# Design review: a minibinder against a circadian clock protein

Target, a circadian clock protein (possibly a single domain): MTAAAMEQDGYNLRLYVAGQTPKSVAALANLKKLCETHLPGRYTIEVIDLMKDPALAQRDQIVAIPTLIRQLPEPLKRIIGDLSNAEKVLVGLDIAPS

Starting binder: SEEELEEIEKEFEEALKEFKKNEGKKSKEELKIGKKALKLLAKLMKILAKKNGVEVDEDNFEEAFYVYMKLPGKEAYEVLEKALKAYYEEYKR

The two are predicted to dock like this:
């Protein structure tokens, strides 16, 4: 049921981090809280640790850490920072509060 | 201003040229030049992002710098140049 709901209007999110820094840990925690509140059952989060695979910074053109990328729905959106301001993150991801 | 943006872009390009000459050496000079280039990129992105109502922090770019220092030399240069172009085009709209 939950997986089927993600087929059409789910959010595919990537969070690029560099190790377990305070900003990276905070960004992931903030993202998870935001998604459970506003996108329950409608999201996936992939965490990419650029210290483990730095070449992904080149491929995905990451110039700031942490960076959140919404791959779906299109168009692609990028948000930089620890994601502590939920209102700005929701606007940046084009998510209506509900 | 447009003049301020052009001046920062020129300084950034000069910093990239110096970084390219020093890339792969993993020296104190390479580190210093790379940090200068990233600070200039952060200034550019602050100007461009603010036009779109988005604020960015210079610390976010500094964290990324250490990732690029682990890339092979010429890949770090290519990443910085491509990222500037992509962010500039995205935010210029």

All structures and binding outcomes here were computed, with no experimental measurements behind them.

## Trial 1: V56L, A64G and K82M

With V56L, A64G and K82M, predicted association with the target seemed to deteriorate. The changes lay in a binder loop, helix 3 and helix 4, respectively. Neither design had a reliable pose, so contacts offered no explanation. The starting binder remained the template for further changes.

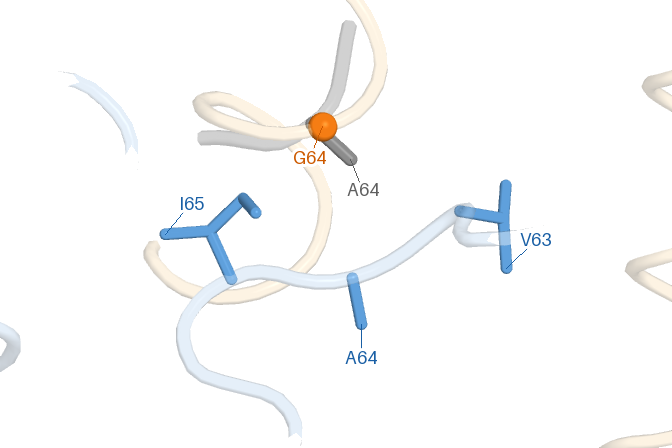
Binder A64G near target V63, A64 and I65, with the old side chain gray, the new orange and target residues blue. The close-ups each come from a single predicted structure, whose polar contacts are dashed; only those that persist from model to model count as bonds in the text.

## Trial 2: F61A

The outcome of F61A was a predicted loss of binding. It removed an aromatic ring from binder helix 3, but the complex was too uncertain to show why that mattered. The change was dropped.

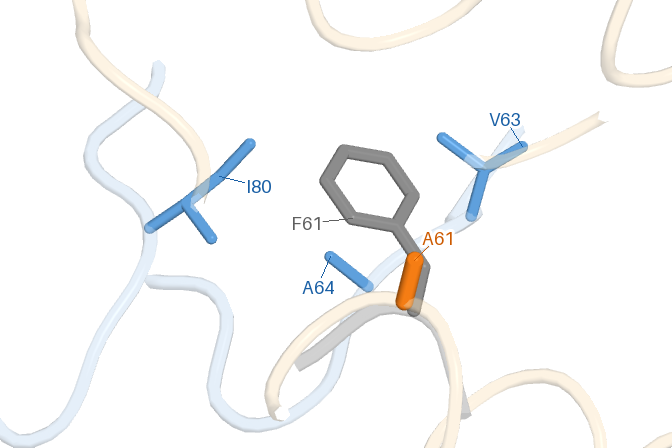
Binder F61A near target V63, A64 and I80.

## Trial 3: E55D, F61Y and A83Y

The E55D, F61Y and A83Y variant was predicted to engage the target less strongly than the template did. It shortened an acidic loop residue and put tyrosines in helices 3 and 4. No dependable pose emerged to explain the loss, and the template stood.

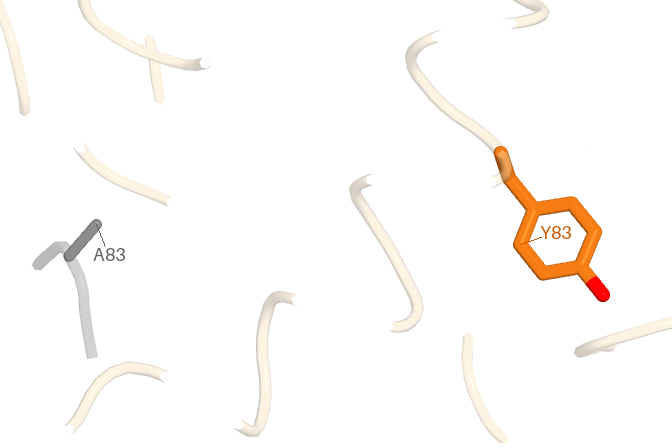
Binder A83Y, with the old binder overlaid on the new pose and no target residue near enough to draw.

## Trial 4: L71K

Incorporating L71K reduced predicted affinity. A hydrophobic loop residue became positively charged, but the binder's placement remained unresolved, as did the cause. Leucine was retained.

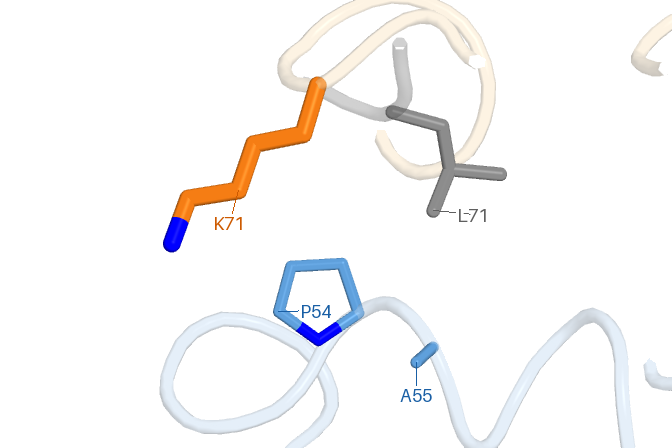
Binder L71K near target P54 and A55.

## Trial 5: V79A and A83V

With V79A and A83V, modelled association seemed to improve greatly. A defined pose appeared, in which binder A79 rested against target Q58 and binder V83 against target Q58 and Q61. Moving bulk one turn along helix 4 may have let it settle against these glutamines, though neither change was tested alone. Both entered the template.

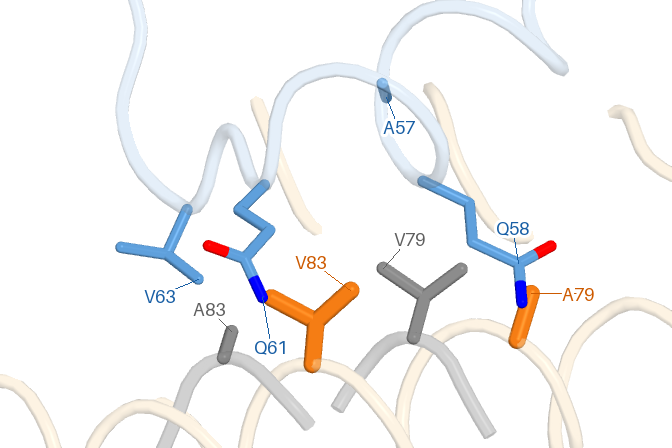
Binder V79A and A83V near target A57, Q58, Q61 and V63.

## Trial 6: N60D

N60D brought a gain in predicted binding. On binder helix 3, aspartate kept the main-chain hydrogen bond with target I65 and added a salt bridge to target K23. It gave up asparagine's side-chain bond to the I65 backbone and contact with target I80.

Binder A64 and V67 now met target I65, while binder E63 drew away from it and binder E55 lost its salt bridge to target K88. The new charge pair and packing probably outweighed the losses. N60D was carried forward.

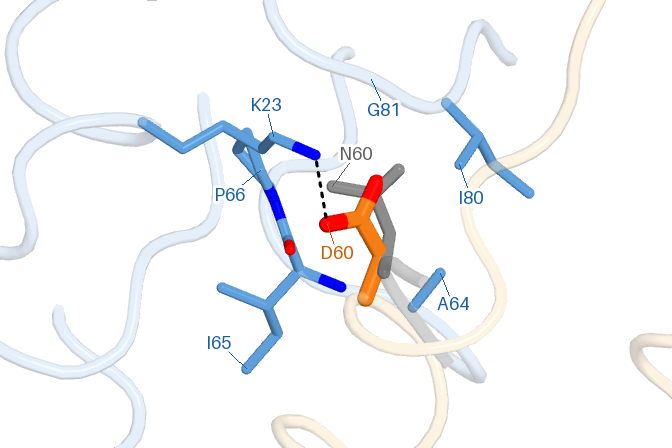
Binder N60D near target K23, I65 and I80.

## Trial 7: D60I and V67I

The D60I and V67I variant engaged the target far less strongly than the template, by prediction. Binder I60 gained contact with target A64 and I80, and binder I67 with target A18 and M51, but the salt bridge to target K23 vanished. Binder V83 and Y87 also released target Q58 and Q61, respectively. Extra bulk on helix 3 may have unseated helix 4. Neither change was kept.

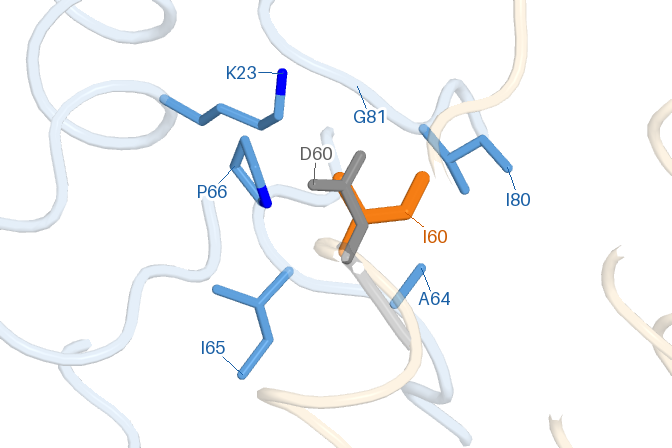
Binder D60I near target K23, A64, I65 and I80.

## Trial 8: M45Y

Incorporating M45Y left predicted affinity about the same. On binder helix 2, methionine had only grazed target I80, whereas tyrosine lay against it. Binder Y87 also reached target R78. The added contact brought no clear benefit, so the template kept methionine.

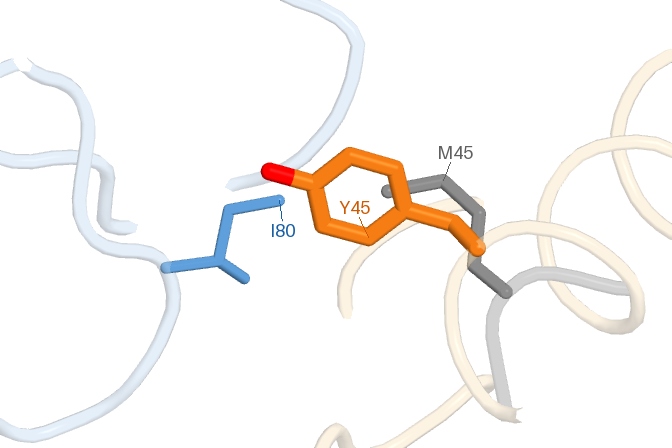
Binder M45Y near target I80.

## Trial 9: D57N, D60N and Y87M

With D57N, D60N and Y87M, computed association seemed to weaken. Binder D57, in a loop, and D60 had both paired with target K23, and neutral amides could not preserve those salt bridges. Binder M87 still touched target V63 but lost tyrosine's bond to the target Q61 backbone. Binder E90 gained a salt bridge to target R78. Lost charge was a plausible cause, though not isolated, and the template stood.

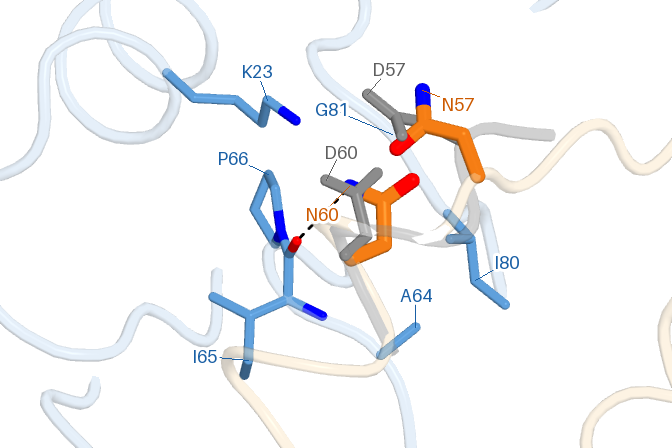
Binder D57N and D60N near target K23, A64 and I65.

## Trial 10: V54A, D60Y and Y87F

The outcome of V54A, D60Y and Y87F was a loss of predicted binding. Binder Y60 spread onto target P66, I80 and G81 and hydrogen-bonded to the target D82 backbone, but forfeited the salt bridge to target K23. Binder F87 lacked the hydroxyl that had bonded to target Q61, and binder A54, like valine, only brushed target K88. Broader packing apparently did not repay the lost polar interactions. The changes were discarded.

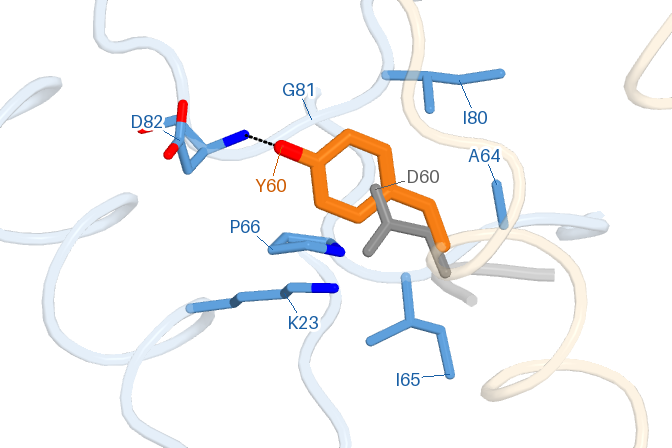
Binder D60Y near target K23, P66, I80, G81 and D82.

## Trial 11: L38I and Y68H

The L38I and Y68H variant was modelled as engaging the target much less strongly than the template did. On helix 2, binder I38 lost leucine's contact with target V63. On helix 3, binder H68 kept a hydrogen bond to the target backbone at I62 but not at A57, and binder V83 slipped off target Q58. Both replacements may have lacked the necessary reach, though their effects could not be separated. The template was unchanged.

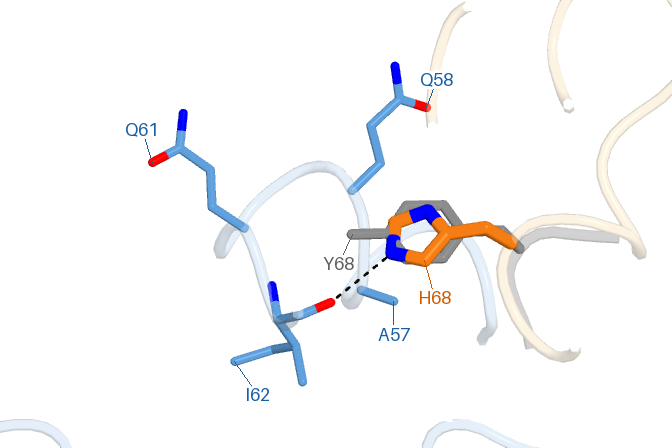
Binder Y68H near target A57, Q58, Q61 and I62.

## Trial 12: V54Y, E63V and Y87S

Incorporating V54Y, E63V and Y87S greatly boosted predicted affinity. Binder Y54 lay against target K88 and binder V63 against target I65, where their predecessors had made only glancing contact. An aromatic ring suits lysine's long aliphatic stem, as valine suits isoleucine.

Binder S87 gave up tyrosine's bond to target Q61, but binder A86 now touched that glutamine, while binder E90 hydrogen-bonded to it and paired with target R78. The smaller serine may have let helix 4 approach more closely. No single change could be credited, and all three joined the template.

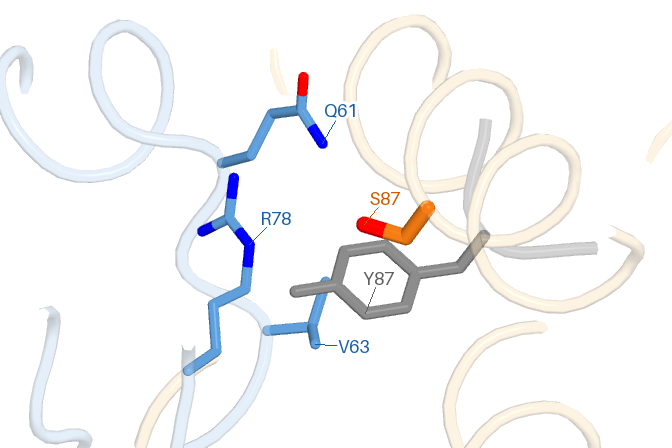
Binder Y87S near target Q61, V63 and R78.

## Trial 13: G53N and L71I

With G53N and L71I, predicted association seemed to hold. Binder N53 made a backbone hydrogen bond to target K88, which glycine had only skimmed. Binder I71 covered target P54 and A55 as leucine had, suggesting that either aliphatic shape fitted. Neither loop change was adopted.

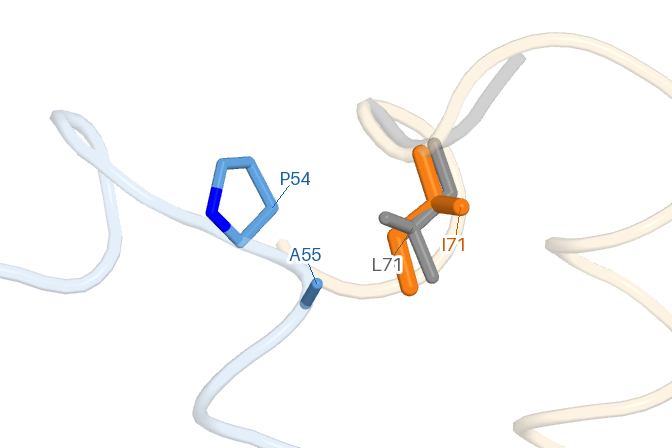
Binder L71I near target P54 and A55.

## Trial 14: A64G, K70L and L80I

A64G, K70L and L80I produced a large loss of computed binding. Binder A64 had nestled against target V63, A64 and I65, a stretch that glycine scarcely reached. Binder L70 retained lysine's contacts with target M51 and P54, and binder position 80 made no lasting contact either way.

Binder L38 and L41 lost target V63, and binder V83 left target Q58. Glycine's missing methyl and poor helix propensity were the likeliest explanation, although the other changes could have contributed. None was kept.

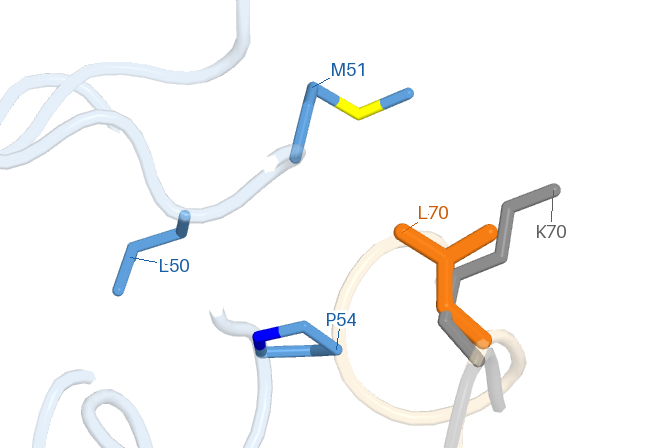
Binder K70L near target L50, M51 and P54.

## Trial 15: V67M and Y68F

The V67M and Y68F variant was predicted to engage the target far more weakly than the template did, and could no longer be placed reliably. Binder V67 had fitted among target L50, P54 and I65, while binder Y68 had hydrogen-bonded to the target backbone at A57, Q58 and I62. The missing hydroxyl, crowding by methionine, or both may have been responsible. The template stood.

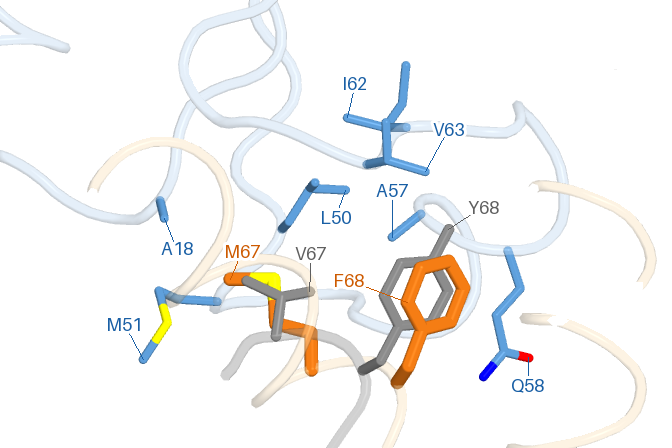
Binder V67M and Y68F near target L50, A57, Q58 and I62.

## Trial 16: L41Q, F61M and V63T

Incorporating L41Q, F61M and V63T sharply reduced expected affinity. Binder Q41 hardly reached target V63, which leucine had covered, and binder M61 retained little of phenylalanine's contact with target V63, A64 and I80. Binder T63 still met target I65, but binder L38 and A64 lost target V63, and binder Y54 lost target K88. Added polarity and the missing ring probably loosened the hydrophobic cluster. The changes were dropped.

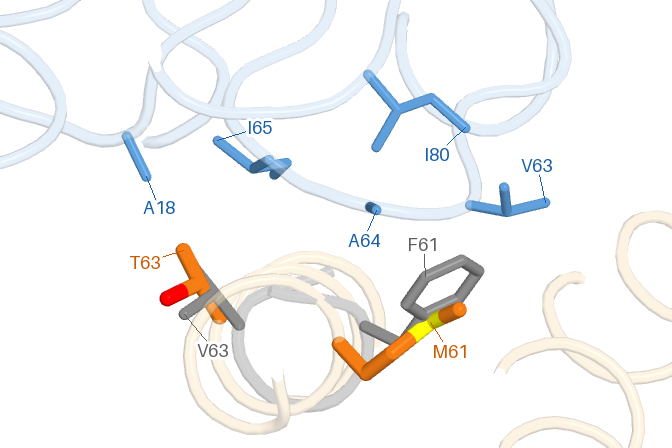
Binder F61M and V63T near target V63, A64, I65 and I80.

## The resulting design

The best design came from trial 12. It carried V54Y, N60D, E63V, V79A, A83V and Y87S, and had a confidently modelled interface and far better predicted binding than the start.

Final binder: SEEELEEIEKEFEEALKEFKKNEGKKSKEELKIGKKALKLLAKLMKILAKKNGYEVDEDDFEVAFYVYMKLPGKEAYEALEKVLKASYEEYKR

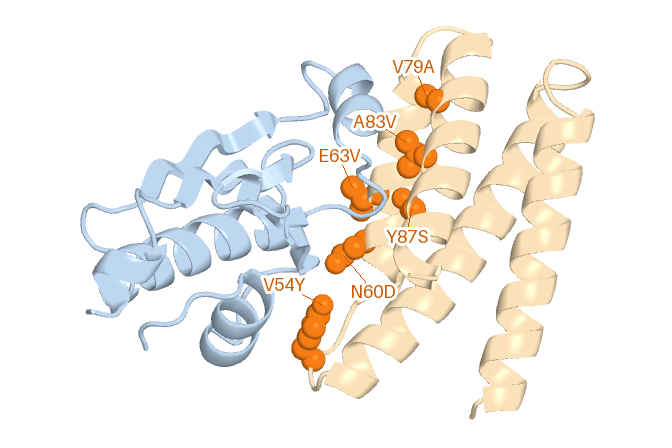
The final complex, with the target pale blue, the binder pale orange and side chains that differ from the start as orange spheres.

## What the target wants from a binder

The predictions favored a close hydrophobic fit around target V63, A64 and I65. Binder L38, L41 and M45 supplied it from helix 2, and F61, V63, A64 and V67 from helix 3. Polar anchors flanked this patch: acidic binder residues at 57 and 60 for target K23, and tyrosine at 68 for the target backbone. Leucine or isoleucine at binder position 71 suited target P54 and A55.

Along binder helix 4, they favored alanine at 79 with valine at 83, facing target Q58 and Q61. A small residue at binder position 87 did well alongside tyrosine at 54 and valine at 63, with binder E90 reaching target Q61 and R78.

They disfavored variants that neutralized binder D60, replaced Y68, enlarged V67, put glycine at 64, or reshaped the hydrophobic side chains at 38, 41 and 61, although most of this evidence came from combined changes. Extra contact alone was a poor guide, and variants in which binder V83 shifted from target Q58 to target V63 were consistently predicted to bind far more weakly.